# Side-chain edits in a minibinder against the repressor NrdR

The surface that the binder covers on NrdR, a transcriptional repressor from Chloroflexota, is mostly helical. It presents a stretch of isoleucine, valine and leucine side chains, bordered by charged residues and a neighbouring loop. All structures and outcomes described here are computed, and none has been tested by experiment.

Target sequence: MQCPYCEATDDSRVIDTTRDNQGIRRRRECKVCGRRFNTWEKVTNVTPMLVKGNGEREAFDRDKLIRGIHIACAKRPIPAAGITGLVDQIETYLQQLNKDEVSSRIVGDMVVEGLKELDPIAYIRYAIVYLGLNNLTSVRDMLDSLLADQASAAKPQAKAPVQHHPYEPDHDAATGPDGSSQDEETIDPGTSSPDDPSS

Starting binder, 74 residues: NIIKYAAKLLQSDDIEIVIKGAKILIELAEKKAKKNGENIDDYLKAVLKMAAYPEGSEEYDEAYDEAEKELKDQ

Predicted structure:
Amino acid sequence: MQCPYCEATDDSRVIDTTRDNQGIRRRRECKVCGRRFNTWEKVTNVTPMLVKGNGEREAFDRDKLIRGIHIACAKRPIPAAGITGLVDQIETYLQQLNKDEVSSRIVGDMVVEGLKELDPIAYIRYAIVYLGLNNLTSVRDMLDSLLADQASAAKPQAKAPVQHHPYEPDHDAATGPDGSSQDEETIDPGTSSPDDPSS
Amino acid sequence: NIIKYAAKLLQSDDIEIVIKGAKILIELAEKKAKKNGENIDDYLKAVLKMAAYPEGSEEYDEAYDEAEKELKDQ
């Protein structure tokens, strides 16, 4: 780290640290010139560009995604933390892919799966838009399947094992580095293609 | 009005009623796509937005006008 006054490198000490949910602010004193300055430490992770079905690219927009989910969740008894938590999981997953581009379907699929756990009505509302963009027959099949599940109300047949979560997001990787070293290096999922996160 | 009816069904707490509303919206979208081959995205999004706002609100009325415009046969 370079002192902004005398340009000495790596010759400062931390004299104060303040932490909040936006990052870590540190007050530093240069050992060479004695002047004090502040630094900010924040997590800077890059999400890949999202490639839509028509080939267009857009950046991941957390607030846009939250707004879309909120519309589907209108008047539903879903805690706000449930929605932000789902979006956090999606954003963290995208950041960990370490890729330049991914299909936007990854995001939509994760939202649908997450809403299915949170509220089945919000799930339907979101899915009719999301699946309708690709295939109206798929939406009709989904709705018929849900009706069949309601009618069958019997003891659960041995449910098919849920295929992997949108990938076990590295329960062997830092899932929230609480500041302790989790020295399990995030296993590079391999050099798999962007459309298949090597999970 | 079929669009407003379907939007109201989507607001229900009863999943079977919500599914009924969803089927109506999908049927209307299929008819539009068959006729014009036009993009149905804005129609589906507009109706979902209607379900999110109170009837009589400005947001509801805007979404209804958008949904009707998208569904309307020119």
């Amino acid at each position: 780290m370079q002192c902004p006054y005398c340009e000495a490198t790596d010759d400062s000490r931390v004299i104060d640290t303040t932490r909040d949910n936006q990052g870590i602010r540190r007050r530093r004193e240069c050992k060479v010139c004695g002047r004090r300055f502040n630094t900010w430490e924040k997590v800077t992770n890059v999400t890949p560009m999202l490639v839509k079905g028509n080939g267009e690219r857009e950046a991941f927009d957390r607030d846009k995604l939250i707004r879309g989910i909120h519309i589907a969740c209108a008047k539903r008894p879903i805690p706000a933390a449930g929605i932000t938590g789902l979006v956090d999981q999606i954003e963290t997953y995208l950041q960990q892919l370490n890729k330049d581009e991914v299909s936007s379907r990854i995001v939509g699929d994760m939202v649908v799966e997450g809403l299915k756990e949170l509220d089945p009505i919000a799930y339907i509302r979101y899915a009719i838009v999301y699946l309708g963009l690709n295939n109206l027959t798929s939406v009709r099949d989904m709705l018929d399947s849900l009706l069949a599940d309601q009618a069958s109300a019997a003891k659960p047949q041995a449910k098919a094992p849920v295929q992997h979560h949108p990938y076990e997001p590295d329960h062997d990787a830092a899932t929230g580095p609480d500041g302790s070293s989790q020295d399990e290096e995030t296993i590079d999922p391999g050099t798999s293609s962007p459309d298949d996160p090597s999970s | 009005n079929i669009i407003k009816y379907a939007a109201k069904l989507l607001q229900s707490d009863d999943i079977e009623i919500v599914i009924k509303g969803a089927k109506i919206l999908i049927e209307l979208a299929e008819k539009k796509a068959k006729k014009n081959g036009e993009n149905i995205d804005d129609y589906l999004k507009a109706v979902l937005k209607m379900a999110a706002y109170p009837e009589g609100s400005e947001e509801y009325d805007e979404a209804y006008d958008e949904a009707e415009k998208e569904l309307k046969d020119q």

In the starting model, the binder's second helix runs along target Ile121, Ile124, Ile128, Leu136 and Leu143, forming salt bridges with Arg140 and Asp144. Its third helix lies against target Val129, Leu133 and the loop residue Ile71. Each variant is compared with the parent sequence, meaning the best design up to that point. All edits are in the binder.

## 1. Ile15Phe/Leu44Tyr

This variant is a poorer predicted binder, and the parent sequence stays. In the second helix, Phe15 gives up target Ile121 and reaches Leu146. In the third, Tyr44 keeps target Val129 but trades Gly132 for Ile128 and Leu136, while binder Leu10 loses Ile128. The rings may be too bulky for sites that held aliphatic side chains, though their effects cannot be separated.

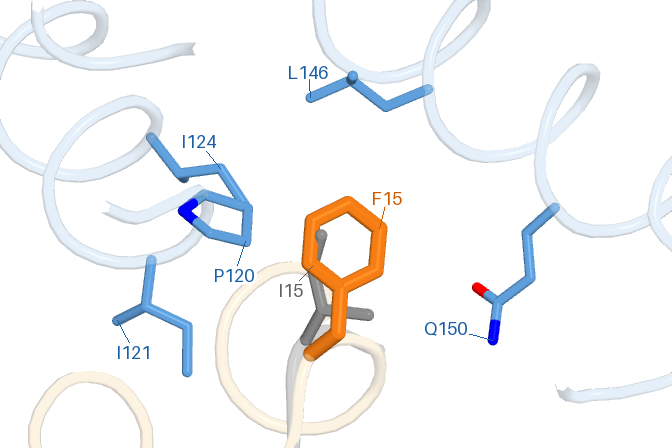
Ile15Phe beside target Pro120, Ile121, Ile124, Leu146 and Gln150, with the old side chain gray, the new one orange and target residues blue. These views use one predicted model apiece and draw its polar contacts as dashes; the text goes by what most predictions agree on, which may be fewer bonds.

## 2. Gln11Ala/Lys23Tyr/Asp41Asn

Predicted binding is stronger, and all three edits enter the parent sequence. Tyr23 keeps the lysine's contact with target Leu143 and replaces its salt bridge with hydrogen bonds to the Asp144 side chain and the backbone of Leu143 and Asp144. Asn41 stays against target Leu133 and adds a hydrogen bond to the Val129 backbone, for which its amide, unlike a carboxylate, can act as donor. Position 11 only grazes the target with either residue.

The binder resettles, shedding some nonpolar contacts at Leu10, Ile19 and Leu48. The new hydrogen bonds plausibly outweigh these, but no single edit can be credited.

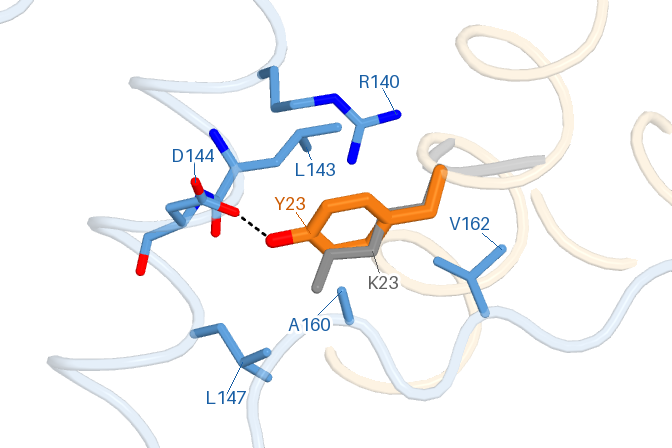
Lys23Tyr near target Arg140, Leu143, Asp144 and Leu147, with the old binder superposed on the new pose.

## 3. Lys31Gln

Predicted affinity is essentially unchanged, so Lys31 is retained. Neither side chain at this second-helix position makes a lasting contact with the target. The binder moves, but the removed charge seems to matter little.

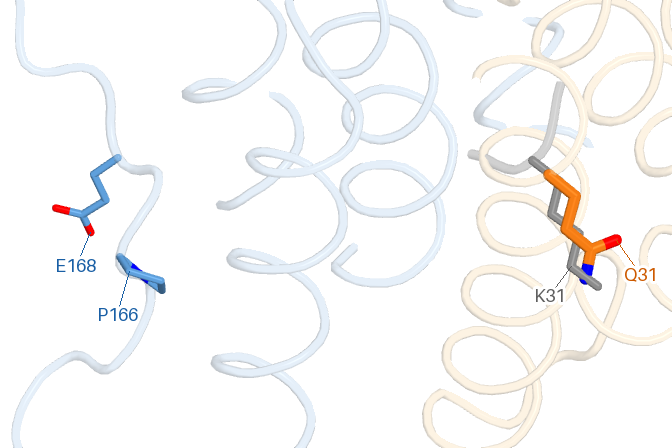
Lys31Gln with target Pro166 and Glu168.

## 4. Lys20Leu

The variant ranks level with the parent sequence and is not adopted. Position 20, also in the second helix, stays off the target, leaving leucine no nonpolar partner there. As the binder repositions, its Leu10 gains contact with target Ile128 and its Ala22 loses it.

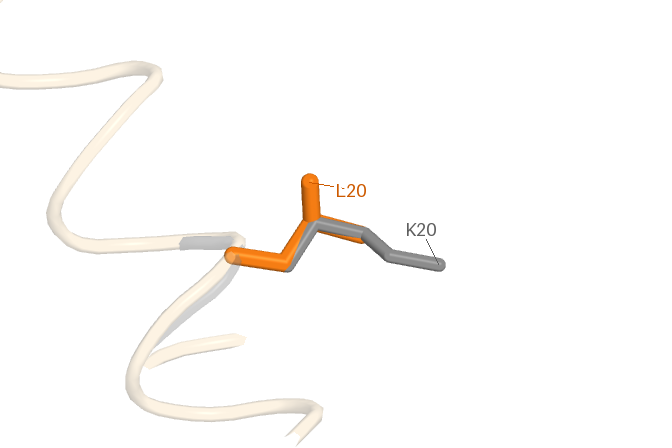
Lys20Leu, with the old binder superposed on the new pose and no target residue close enough to draw.

## 5. Val18Ile/Leu48Gln

The pair gives a predicted loss and is discarded. Valine at 18 meets target Ile121 and Ile124, whereas isoleucine meets only Ile121. Gln48, in the third helix, keeps target Ile71, gains Val129 and exchanges packing against Arg125 for a hydrogen bond to its backbone. In the altered placement, binder Ala11 and Ser12 also hydrogen-bond to Arg125. These additions evidently do not compensate, perhaps because Ile124 is less well covered or because an amide is costly among nonpolar neighbours.

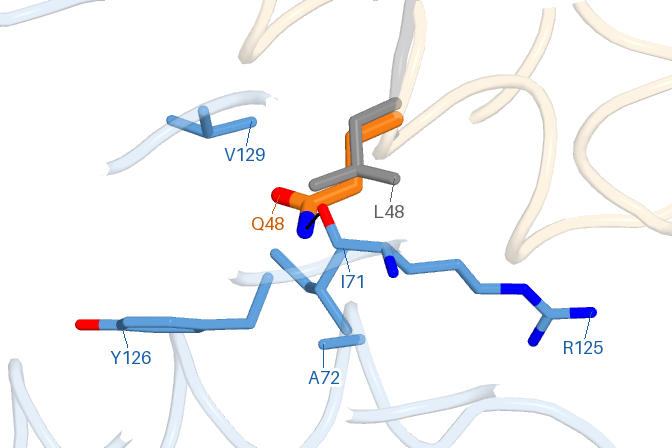
Leu48Gln among target Ile71, Arg125 and Val129, with the old binder superposed on the new pose.

## 6. Asp42Glu

There is no appreciable predicted change, and Asp42 remains. The edit lengthens an acidic side chain in the third helix that does not engage the target in either form. A change in placement brings binder Leu44 against target Ile128, without evident benefit.

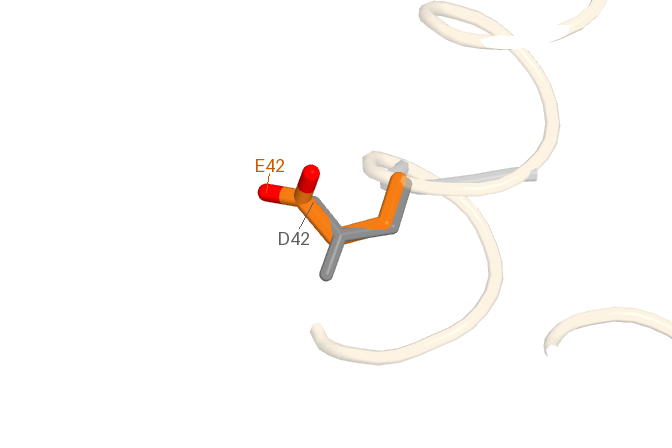
Asp42Glu, with the old binder superposed on the new pose and no target residue within drawing range.

## 7. Ala52Leu

Predicted affinity falls, so the parent sequence keeps its alanine. In the third helix, Ala52 rests against target Ile71. Leucine preserves that contact and reaches Ala74, but the binder is displaced. Since this is the only edit, the likely reading is that the target loop leaves little room for a larger side chain.

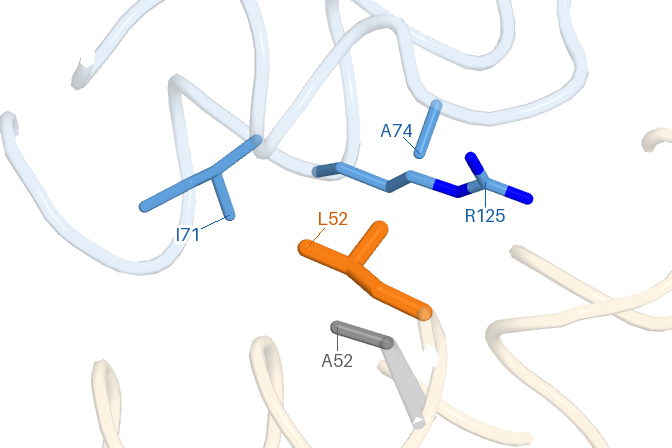
Ala52Leu beside target Ile71, Ala74 and Arg125.

## 8. Ile40Val/Lys49Thr

This variant ranks higher and becomes the parent sequence. Val40, in the loop before the third helix, touches target Leu136 as isoleucine does. Thr49, like the lysine it replaces, merely brushes target Ile71, and binder Leu48 loses contact with that residue. Both new side chains are smaller, but the contacts do not explain the predicted gain.

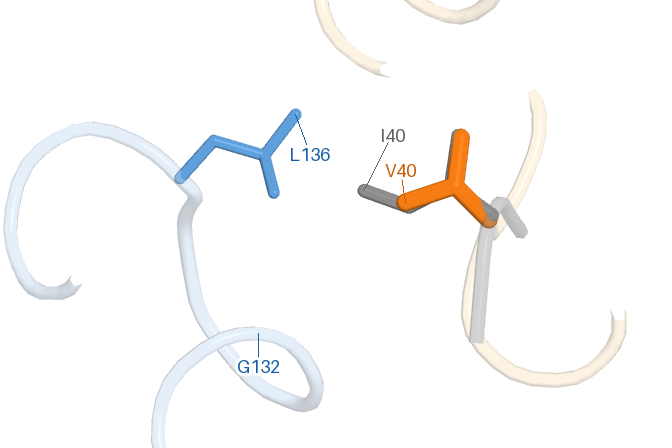
Ile40Val next to target Gly132 and Leu136.

## 9. Tyr23Lys/Val47Leu

A large predicted loss follows, and neither edit is kept. Lys23 restores the salt bridge with target Asp144 but forfeits the tyrosine's hydrogen bonds around Leu143 and Asp144. Nonpolar contacts regained by binder Leu10 and Ile19 do not make up the difference. Together with variant 2, this suggests that tyrosine suits the site better. However, Leu47, although clear of the target like the valine, could disturb the binder's own packing.

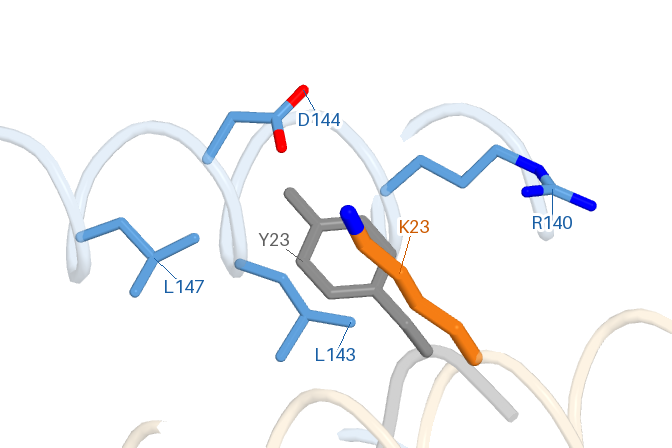
Tyr23Lys near target Arg140, Leu143, Asp144 and Leu147.

## 10. Leu25Tyr/Leu44Arg/Lys45Gln

Predicted binding is much weaker, and the parent sequence stands. Tyr25, in the second helix, presses against target Ile128, which leucine only skims. Arg44 leaves Ile128 for Val129, Gly132 and Leu133, hydrogen-bonding to the Gly132 backbone. Gln45 abandons target Val129 and lies loosely near Glu184. The binder reorients, and its Val40 loses target Leu136. Placing a charge against this largely nonpolar patch is a plausible cost, although any of the edits may contribute.

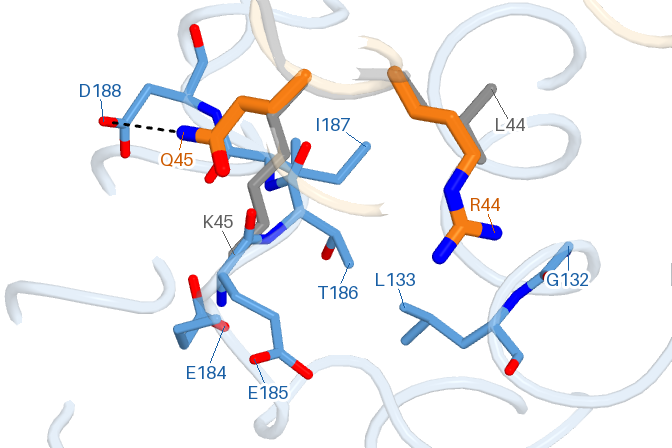
Leu44Arg and Lys45Gln with target Gly132, Leu133 and Glu184 to Asp188, the old binder superposed on the new pose.

## 11. Leu10Glu/Ser12Thr/Ile15Trp

The variant ranks far lower and is dropped. It has no reliable modelled placement, so only the old contacts can be interpreted. Leu10, in the first helix, hydrogen-bonds through its backbone to target Arg125, and the loop residue Ser12 sits at the interface margin. Ile15 fits against target Pro120, Ile121, Ile124 and Gln150. Tryptophan may overfill that site, consistent with the phenylalanine variant, but the charge at 10 could also be responsible.

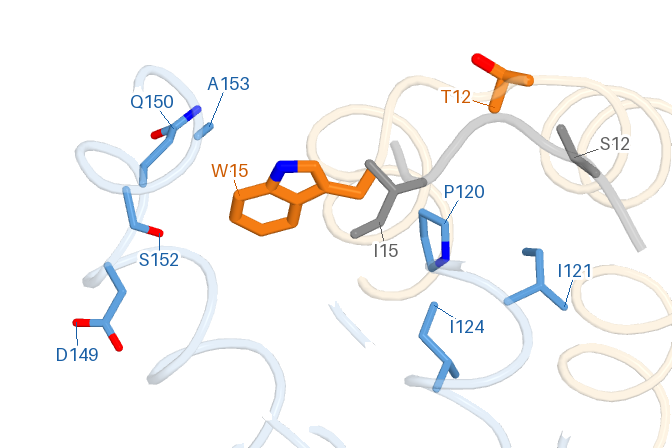
Ile15Trp and Ser12Thr, with target residues including Pro120, Ile121, Ile124 and Gln150.

## 12. Leu10Ile/Ala22Ser

Predicted affinity holds steady, and the parent sequence is unchanged. Ile10 preserves the backbone hydrogen bond to target Arg125 and adds packing against it. Ser22, more polar than alanine, keeps target Leu143 but loses Ile128. With the binder reseated, its Ala11 hydrogen-bonds to Arg125 and its Tyr53 meets Ile71. The edits may each be neutral or may cancel.

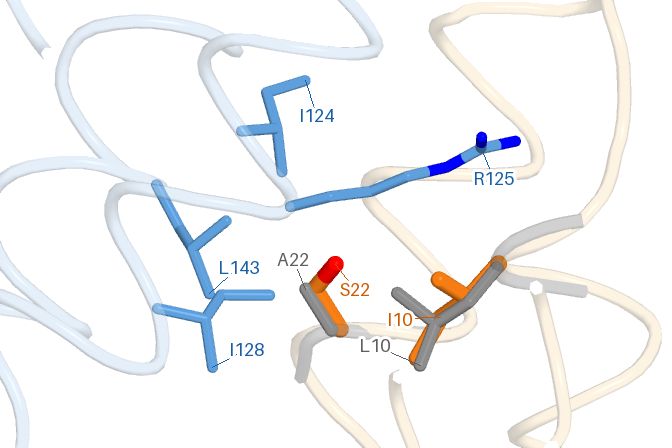
Ala22Ser and Leu10Ile with target Ile124, Arg125, Ile128 and Leu143.

## 13. Ile17Thr

This edit makes no clear difference to predicted binding and is not carried forward. Although position 17 lies between interface residues in the second helix, neither side chain holds a contact with the target, which probably explains its tolerance of a hydroxyl group.

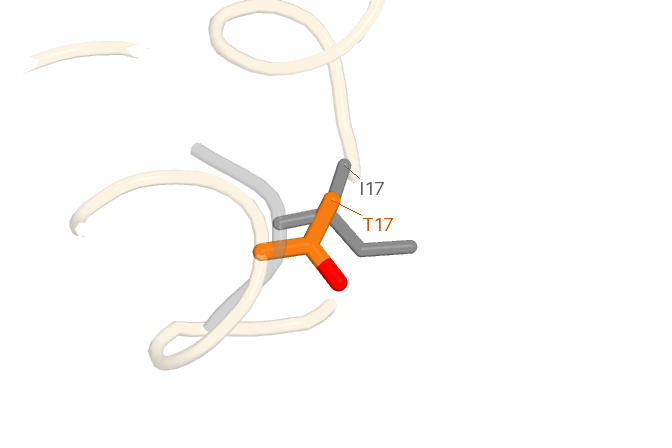
Ile17Thr, with no target residue near enough to be shown.

## 14. Leu25Met/Leu44Tyr

The result is a poorer predicted binder, and both leucines stay. Met25 makes fuller contact with target Ile128, while Tyr44 keeps Ile128 and spreads to Gly132 and Leu136. Elsewhere, binder Ile19 gains target Ile124 and Ile26 gains Arg140, but Ala29 loses Leu136. Every variant replacing Leu44 ranks lower, suggesting that larger, more polar side chains fit badly there, though none tests that position alone.

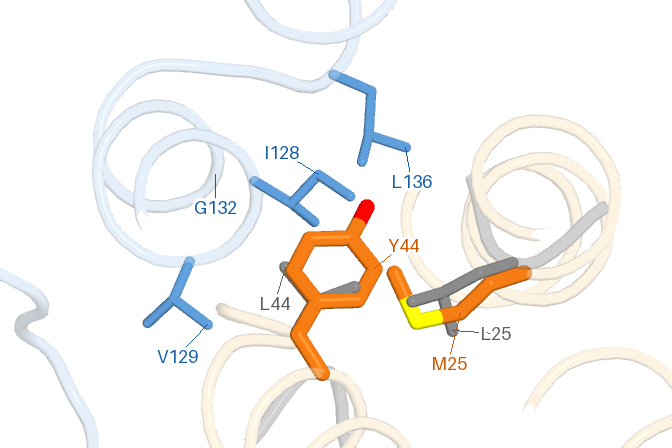
Leu44Tyr and Leu25Met against target Ile128, Val129, Gly132 and Leu136, with the old binder superposed on the new pose.

## 15. Leu48Ile

Predicted affinity rises, and Ile48 joins the parent sequence. Leucine here lies against target Arg125, whereas isoleucine meets both Arg125 and Val129. The two are isomers, so the benefit probably comes from shape, with the branch nearer the backbone fitting against the valine. Gln48 also reaches Val129 in variant 5, which ranks lower, so the nonpolar character of the contact may matter too.

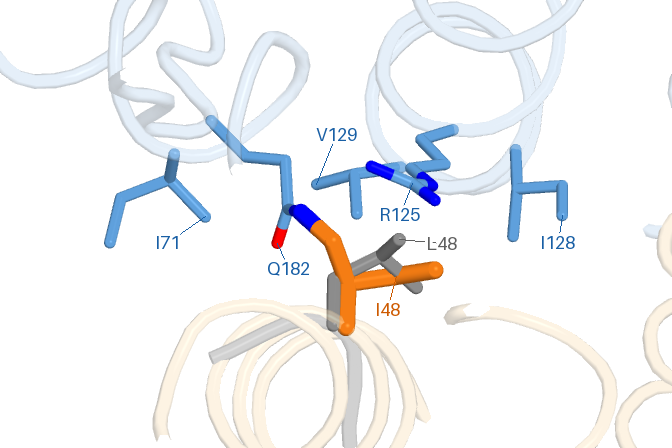
Leu48Ile among target Ile71, Arg125, Ile128 and Val129.

## 16. Glu27Tyr

The variant ranks about the same, and Glu27 is kept. Both side chains at this second-helix position make only glancing contact with target Arg140. An acid could pair with arginine and a ring could stack against it, but neither appears to do so here.

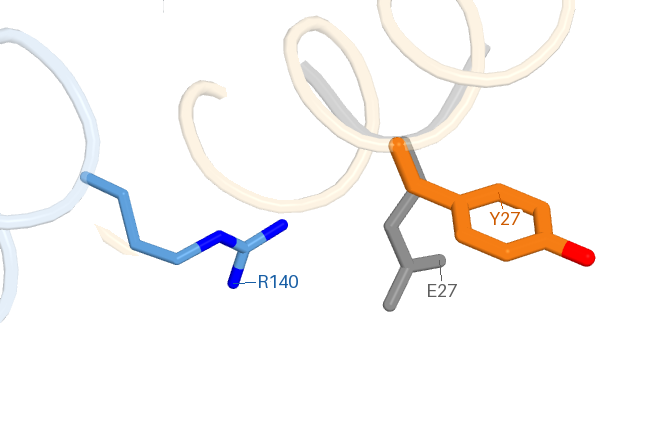
Glu27Tyr beside target Arg140.

## The resulting design

The best design carries Gln11Ala/Lys23Tyr/Ile40Val/Asp41Asn/Leu48Ile/Lys49Thr. It is a much better predicted binder than the starting design, and its interface is modelled with confidence.

Final sequence: NIIKYAAKLLASDDIEIVIKGAYILIELAEKKAKKNGENVNDYLKAVITMAAYPEGSEEYDEAYDEAEKELKDQ

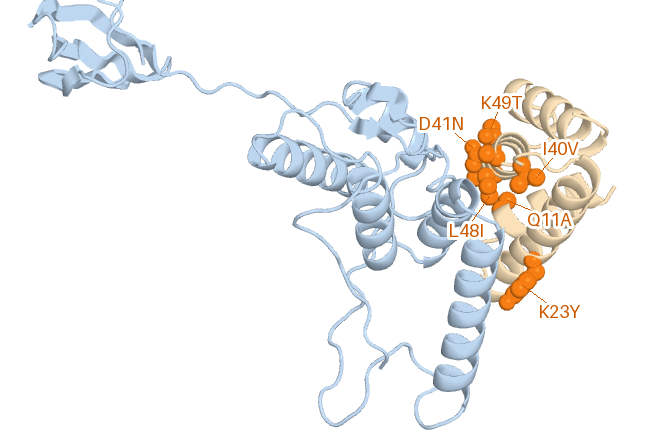
The final complex, with the target pale blue, the binder pale orange and side chains that differ from the start as orange spheres.

## What the target asks of a binder

The predictions favor modestly sized aliphatic side chains along the nonpolar surface. Binder Ile15 and Val18 cover target Ile121 and Ile124, while Ile19, Ala22 and Ile26 meet Leu146, Leu143 and Val139, respectively. Binder Ala29 and Val40 flank target Leu136, and Leu44 covers Ile128. The clearest preferences, each shown by a lone edit, are isoleucine over leucine at 48, against target Arg125 and Val129, and alanine over leucine at 52, against Ile71.

The favored polar groups have specific partners. Binder Tyr23 hydrogen-bonds at target Asp144, Asn41 at the Val129 backbone and the Leu10 backbone at Arg125, while Glu30 pairs with Arg140. Support for Tyr23 and Asn41 comes only from combined edits.

The predictions argue against added bulk at 52 and, less directly, against rings at 15, tyrosine or arginine at 44, glutamine at 48 and lysine at 23. The edits tried at 17, 20, 27, 31 and 42 offer no predicted advantage. Several lower-ranking variants add contacts, so close fit appears to count for more than reaching additional target residues.